# Fitting a Nanobody to a GyrI-like Protein

How does a binder grip a surface where hydrophobic rings lie among charged side chains? Covering the rings pays, but burying a charge without a partner is costly. This site on a GyrI-like domain-containing protein from Bacillota poses that problem across a helix and its neighboring loops.

Target: MADKSKHVEGELNKDNLAYTIMIRQPEFVTNHFFNEIIEAVKNKKPHELLNRVKFQVIKEGKCVQMLHVGSYDNEPASFNKIHNYCKENNLTRLSKKHREIYISDFRKTEPNKLKTVLRIKVK

Starting nanobody: QVQLVESGGGLVQAGGSLRLSCAASGSISGNIDIGWYRQAPGKQRELVAAILFTGFTIYADSVKGRFTISRDNAKNTVYLQMNSLKPGDTAVYYCNLDRVFRRSLYDYWGQGTQVTVSS

Here is the predicted structure of the unmutated complex.
């Protein structure tokens, strides 16, 4: 199953989000199909953020990840573990960016039972 | 709201050293990653070095062994020590501060400081 996503990219100075939201798409979604849908949406329910919605295939290469169990506010502890693992294994983190993969629905799950995969790119 | 002010840039001959400073108007302790980026004319902005809230550091391959990033949380200042400078290091250097966790909607950038390395 191909990993395809939409995102809203926030960046730089006050007006932008500092993250990208992505939704994995089924295999039948193509660039052509996406473009048709996005134009139809723009014509019927215009929104200035629609120009930032993208469809792409992402290949991340070598990564380190772990399952974070608990509230999102406790993620710093898991990043310490990830970084220690990198030091111990002579892995270089490639950027300040990371990916979060939300396994639990926060609307239906108590904070202390949330499950989130935290992933960084390494070499 | 945090303001970042870079200083320490200038003209230096190849092989020389410079120390860049980035002074923040607020605390830089906590879950905050700080990085130095640079942009040469006609090129895209690139990460040079970062020091993450965990103390983990990241360096671009082109500067490893020559540049060292550090932070002084008591002075709310981040430094980039640049040694063995090369003409290819010529660029405007920007300080950047990111909040690392969910619900952070913004990051902060300085205005930049010019570094020029003459041959």
């Amino acid at each position: 199953m191909a990993d395809k996503s939409k995102h809203v990219e926030g960046e730089l100075n006050k007006d932008n989000l500092a993250y990208t939201i992505m939704i994995r798409q089924p295999e039948f979604v193509t660039n052509h199909f996406f473009n048709e849908i996005i134009e139809a949406v723009k014509n019927k329910k215009p929104h200035e953020l629609l120009n930032r919605v993208k469809f792409q295939v992402i290949k991340e290469g070598k990564c380190v990840q772990m399952l974070h169990v608990g509230s999102y506010d406790n993620e710093p502890a898991s990043f310490n573990k990830i970084h220690n693992y990198c030091k111990e294994n002579n892995l270089t983190r490639l950027s300040k960016k990371h990916r979060e993969i939300y396994i639990s629905d926060f609307r239906k799950t108590e904070p202390n039972k949330l499950k989130t995969v935290l992933r960084i790119k390494v070499k | 709201q945090v303001q970042l002010v870079e200083s320490g840039g200038g003209l230096v001959q190849a092989g020389g050293s410079l120390r860049l400073s980035c002074a923040a108007s607020g605390s830089i302790s906590g879950n905050i990653d700080i990085g130095w980026y640079r942009q040469a004319p006609g090129k895209q902005r690139e990460l040079v070095a970062a020091i993450l809230f965990t103390g983990f550091t990241i360096y671009a391959d082109s500067v490893k062994g020559r540049f060292t990033i550090s932070r002084d949380n008591a002075k709310n200042t981040v430094y980039l020590q640049m040694n063995s400078l090369k003409p290819g290091d010529t660029a405007v250097y920007y300080c950047n501060l990111d909040r690392v966790f969910r619900r952070s909607l913004y990051d902060y950038w300085g205005q930049g400081t010019q570094v020029t390395v003459s041959s």

All structures and effects on binding here come from computer prediction, not laboratory measurement. Numbering is sequential along each chain and follows no antibody scheme.

At the start, the binder's CDR2 lies against the target helix bearing P76, F79 and H83, while binder N96 and D98 in CDR3 engage target K96. Every substitution is in the binder, and each variant is built on and compared with the incumbent, the best design so far.

## 1. T54A and F101Y

T54 in CDR2 rests against target N80 and hydrogen-bonds to H83, while F101 in CDR3 covers target E75, P76 and F79. Do T54A and F101Y raise, lower or preserve binding?

They lower predicted binding sharply, and no reliable pose emerges. Alanine cannot keep the hydrogen bond, and tyrosine adds a hydroxyl to accommodate, so either could contribute.

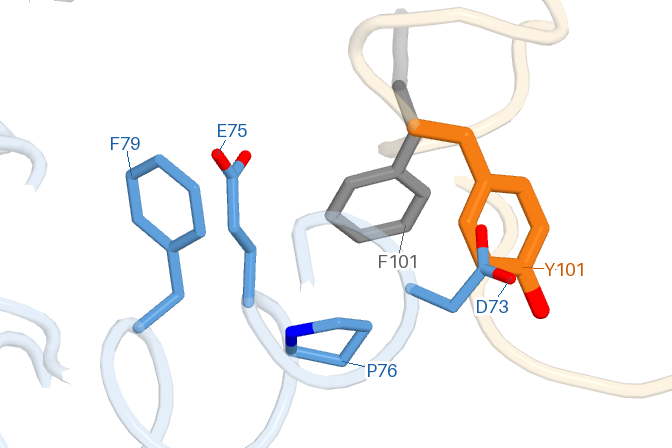
F101Y is shown with the old side chain in gray, the new in orange, and target D73, E75, P76 and F79 in blue. Here and below, any dashes link polar atoms that lie close in one sampled model; the text goes by what most predictions agree on, which may be fewer bonds.

## 2. T54V and Y106L

T54V alters the same partner of target H83, and Y106L replaces a CDR3 ring that grazes target N16 and A18. Would this variant outcompete the incumbent?

No, it is predicted to lose badly, with its placement uncertain. Valine has threonine's shape without its hydroxyl, which suggests the hydrogen bond matters, though Y106L may share the blame.

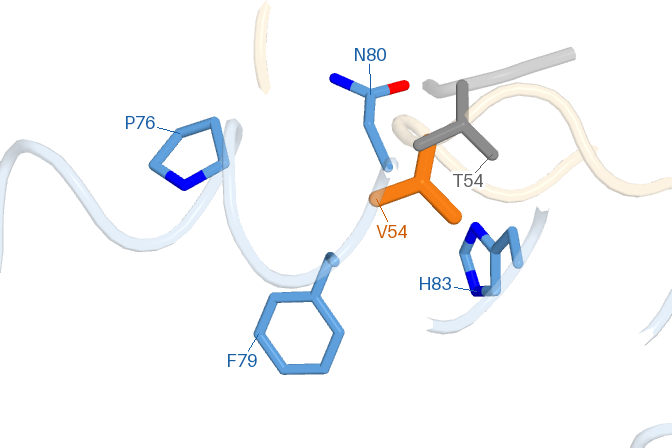
T54V is laid onto the earlier pose beside target P76, F79, N80 and H83.

## 3. S104W and Y106H

In CDR3, S104 brushes target A18 and Y19, and Y106 brushes target N16 and A18. Is the S104W and Y106H variant worth synthesizing for tighter binding?

Probably not, since predicted binding looks unchanged. The pose shifts, with W104 against target Y19 and H106 skimming target V8, N16 and L17. The added packing apparently brings no net benefit.

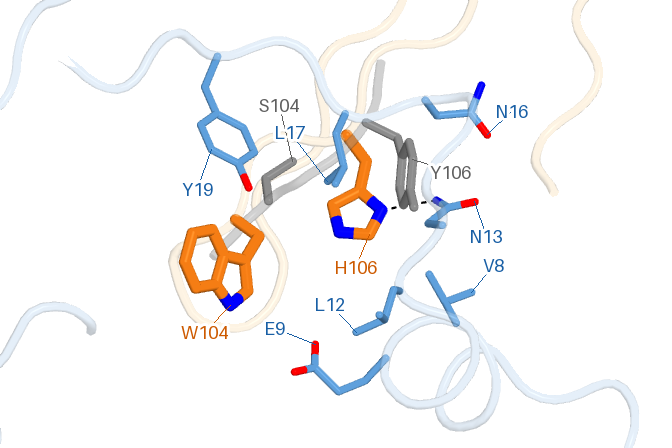
Y106H and S104W appear near target V8, N16, L17 and Y19, with the old binder laid onto the new pose.

## 4. F101G and Y106L

F101G removes the ring covering target E75, P76 and F79, while Y106L changes the light contact with target N16 and A18. Is affinity left intact?

Yes, computed affinity is about the same. G101 only grazes the helix, L106 has no steady partner, and binder L52 loses target K96. However, binder V100 now meets target F79, and binder R103 meets target Y72 and Y102, which may compensate.

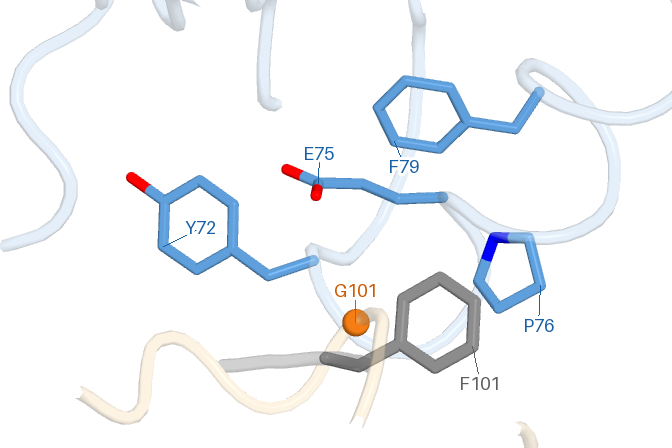
F101G faces target Y72, E75, P76 and F79.

## 5. F56W and F101Y

F56 in CDR2 sits among target H83, C86, K87 and R93, and F101 covers target E75, P76 and F79. Do F56W and F101Y strengthen, weaken or preserve binding?

They weaken it in the prediction. W56 gains target L91 and T92 but loses H83, Y101 keeps only target P76, and binder Y37 leaves target K96. The larger side chains may fit the helix less well.

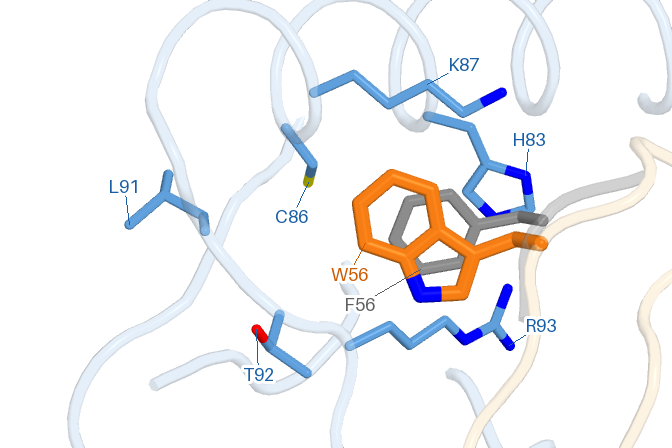
F56W sits among target H83, C86, K87, L91, T92 and R93.

## 6. A50W and S104W

A50 in CDR2 touches target K96, and S104 skims target A18 and Y19. Would A50W with S104W outcompete the incumbent?

No, it is expected to lose heavily, and no convincing pose forms. Since variant 3 tolerates S104W, crowding of the target lysine by W50 is the likelier cause.

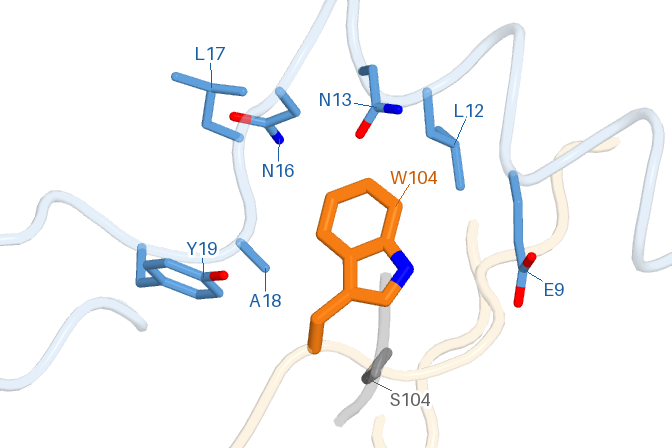
S104W appears near target N16, L17, A18 and Y19.

## 7. G35R and L52I

G35 in CDR1 just reaches target K96, while L52 in CDR2 lies against target H83, R93 and K96. Is G35R with L52I worth making?

No, it is predicted to bind far worse, without a dependable pose. Arginine may bring bulk and positive charge too near the lysine, and isoleucine's branching may disturb the packing.

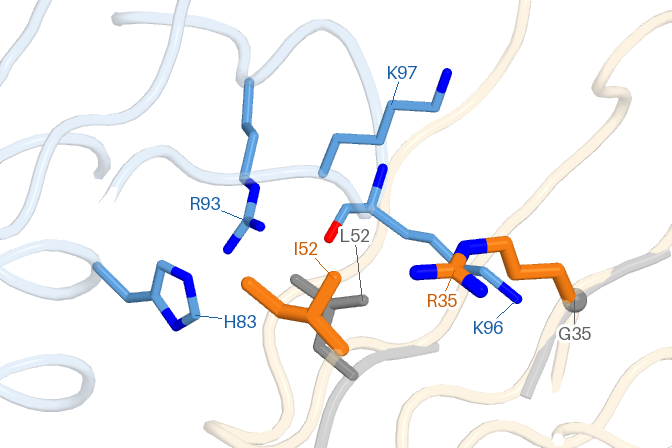
L52I and G35R are laid onto the earlier pose beside target H83, R93, K96 and K97.

## 8. L52M and Y106P

L52M changes that same contact with target H83, R93 and K96, and Y106P replaces the ring near target N16 and A18. Does affinity stay where it is?

No, predicted affinity increases, and this variant becomes the incumbent. M52 keeps target H83 and K96, while P106 makes no steady contact. The contacts do not explain the gain, though flexible methionine may fit more easily, or proline may steady CDR3.

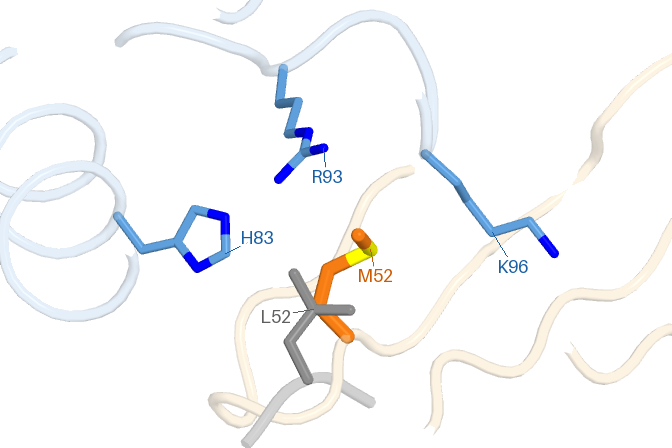
L52M lies beside target H83, R93 and K96.

## 9. A50D and M52Q

Binder A50 and M52 both touch target K96, and M52 also meets target H83. Do A50D and M52Q raise, lower or preserve binding?

They lower modelled binding greatly, even though D50 forms a salt bridge with target K96 and Q52 hydrogen-bonds to target R93. In the shifted pose, the lysine gains binder D33 and I58 but loses binder Y37 and its hydrogen bond with binder N96. Burying these polar groups may cost more than their bonds repay.

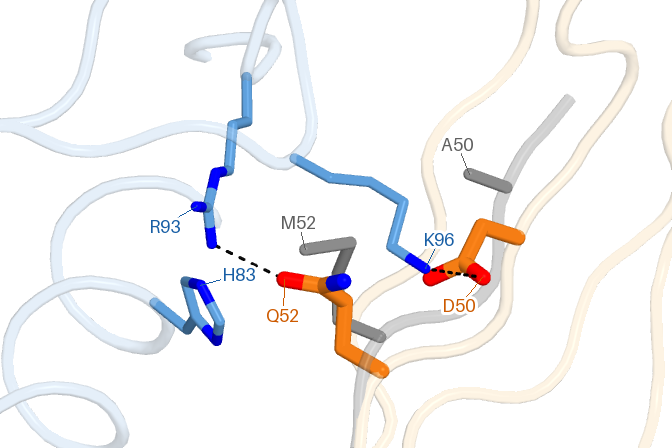
M52Q and A50D face target H83, R93 and K96.

## 10. F56Y and D107S

F56 nestles among target H83, C86, K87 and R93, while D107 in CDR3 has no lasting target contact. Would F56Y with D107S outcompete the incumbent?

Yes, the prediction suggests it would, and both substitutions carry forward. The pose shifts, and Y56 keeps the ring's contacts while hydrogen-bonding to the backbone of target L91 and R93. S107 grazes target N16 and A18. The well-paired hydroxyl is a plausible cause, but removing the aspartate's charge could also help.

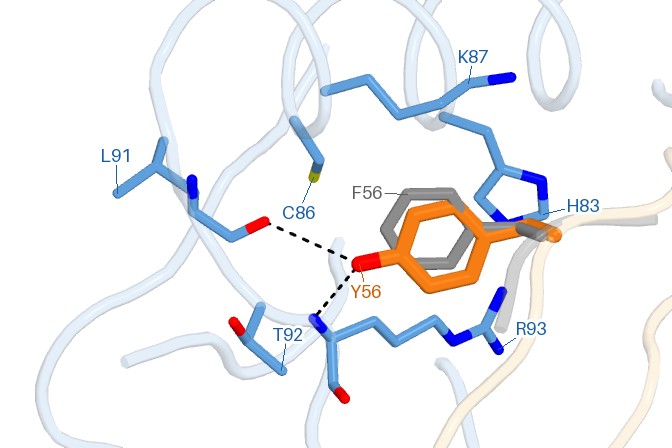
F56Y is shown with target H83, C86, K87, L91, T92 and R93.

## 11. N31R and Y56W

N31 in CDR1 leans on target P76, and Y56 bonds to the backbone of target L91 and R93. Does N31R with Y56W merit synthesis?

No, predicted binding is much worse, and the pose is unresolved. Tryptophan gives up the bonding hydroxyl, and arginine may be too long for its place beside the helix.

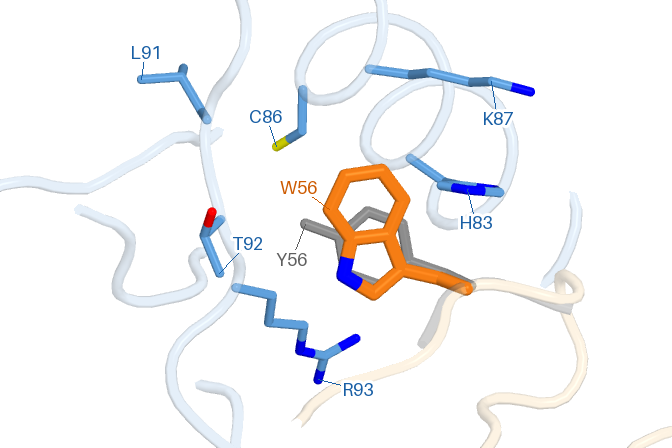
Y56W appears among target H83, C86, K87, L91, T92 and R93.

## 12. T54G and Y56L

Binder T54 and Y56 both touch target H83, and both supply hydrogen bonds to the target. Do T54G and Y56L leave affinity intact?

No, computed affinity drops steeply, with no trustworthy pose. Losing both hydroxyls and the aromatic ring probably undermines CDR2's hold.

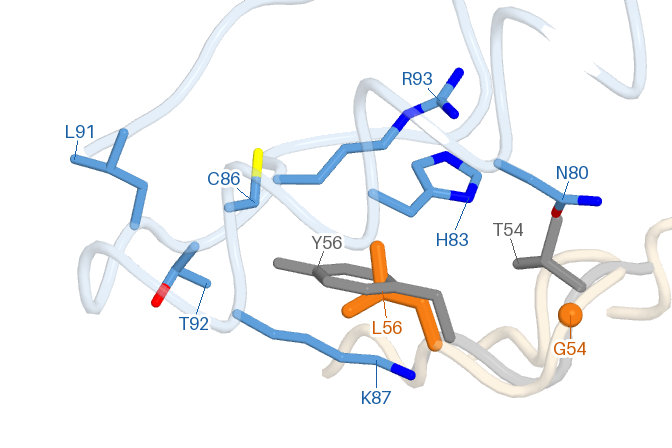
Y56L and T54G lie near target N80, H83, C86, K87, L91 and R93.

## 13. L105F and S107Q

In CDR3, L105 rests on target Y19, and S107 skims target N16 and A18. Do L105F and S107Q raise, lower or preserve binding?

They roughly preserve predicted binding. The pose shifts, bringing F105 onto target H98 and Q107 near target D15. Binder F101 leaves the helix, and binder K64 approaches the like-charged target K123, so gains and losses may cancel.

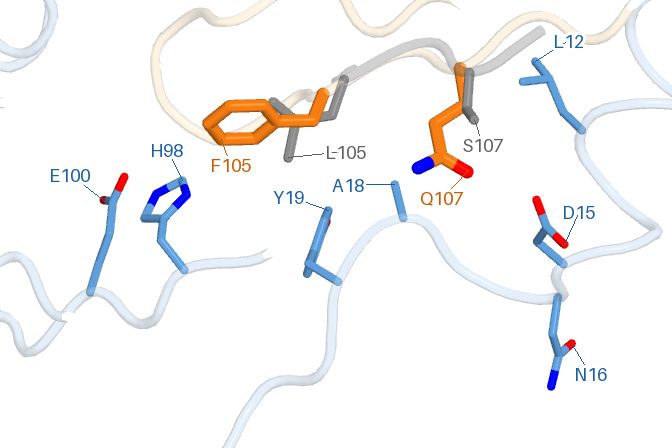
L105F and S107Q appear with target D15, N16, A18, Y19 and H98.

## 14. M52Y and T54Q

M52 touches target H83 and K96, and T54 touches target N80 and H83. Would M52Y with T54Q beat the incumbent?

No, it is predicted to fall far behind and cannot be placed reliably. Both side chains grow, which may overcrowd the space around target H83.

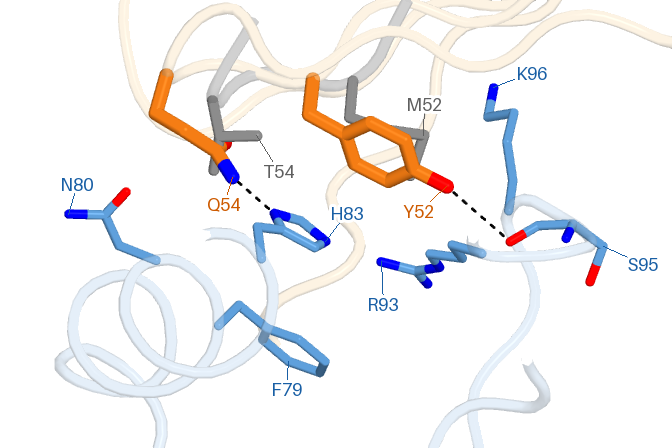
M52Y and T54Q face target N80, H83, R93 and K96.

## 15. T54R and S107E

T54 hydrogen-bonds to target H83, while S107 lightly touches target N16 and A18. Is T54R with S107E worth synthesizing?

No, it is expected to bind far worse, and no credible pose appears. Arginine probably cannot reproduce threonine's short hydrogen-bonding reach, and glutamate restores a negative charge that may be unwelcome.

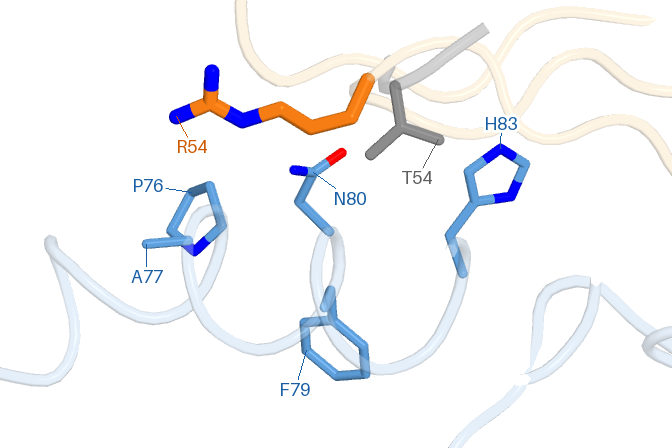
T54R sits beside target P76, A77, F79, N80 and H83.

## 16. F101I and S104G

F101 covers target E75, P76 and F79, and S104 now grazes target L17. Do F101I and S104G leave affinity unchanged?

No, predicted affinity rises, making this the incumbent. I101 meets target D73 and P76, and G104 brushes target L17 and Y19. Binder L47, D98 and V100 gain packing against target S95, K96 and F79, respectively. A smaller hydrophobic side chain and a more flexible loop may together let the binder settle closer.

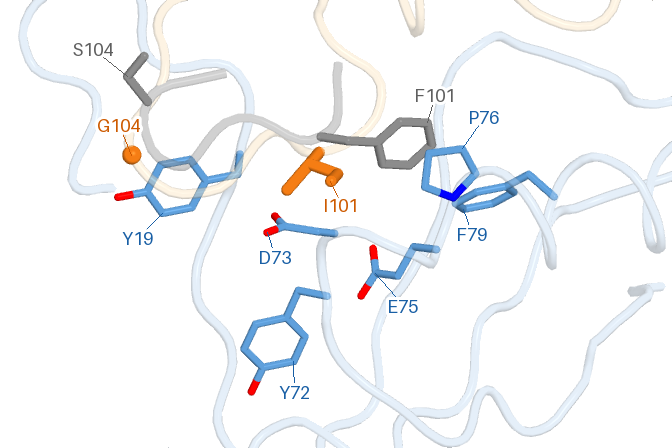
F101I and S104G appear with target Y19, Y72, D73, E75, P76 and F79.

## What this target asks of a binder

The best design is variant 16, carrying L52M, F56Y, F101I, S104G, Y106P and D107S. It is predicted to bind far better than the start, although confidence in its modelled interface is only moderate.

Final nanobody: QVQLVESGGGLVQAGGSLRLSCAASGSISGNIDIGWYRQAPGKQRELVAAIMFTGYTIYADSVKGRFTISRDNAKNTVYLQMNSLKPGDTAVYYCNLDRVIRRGLPSYWGQGTQVTVSS

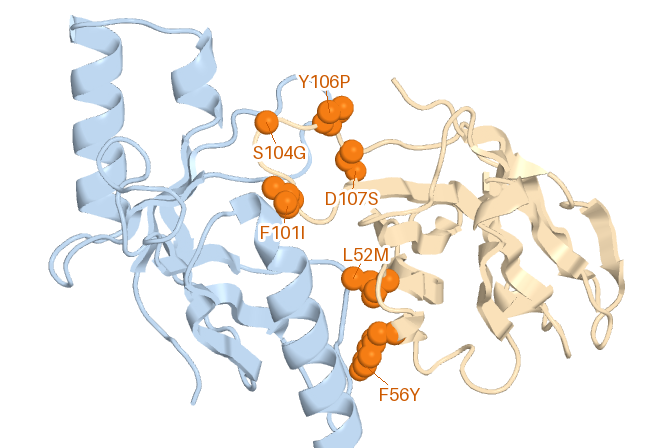
The final complex shows the target in pale blue, the binder in pale orange, and side chains that differ from the start as orange spheres.

Because substitutions come in pairs, preferences at single positions remain inferences. In CDR2, the predictions favor flexible methionine at 52, threonine at 54 bonding to target H83, and tyrosine at 56 reaching the target's loop backbone. The unchanged binder F53 covers target P76 and F79. Around target K96, they favor a small binder A50, with binder N96 and D98 supplying the hydrogen bond and countercharge.

In CDR3, the favored design puts medium-sized hydrophobic residues at 100 and 101 against the helix. Binder R102 hydrogen-bonds to target H98, and binder R103 pairs with target E75 and E100. Binder positions 104 to 107 appear more forgiving.

The predictions disfavor variants that replace T54, put tryptophan or leucine at 56, or bring bulk or charge to binder positions 35 and 50. Even a new salt bridge can accompany weaker predicted binding when the arrangement around it is disturbed.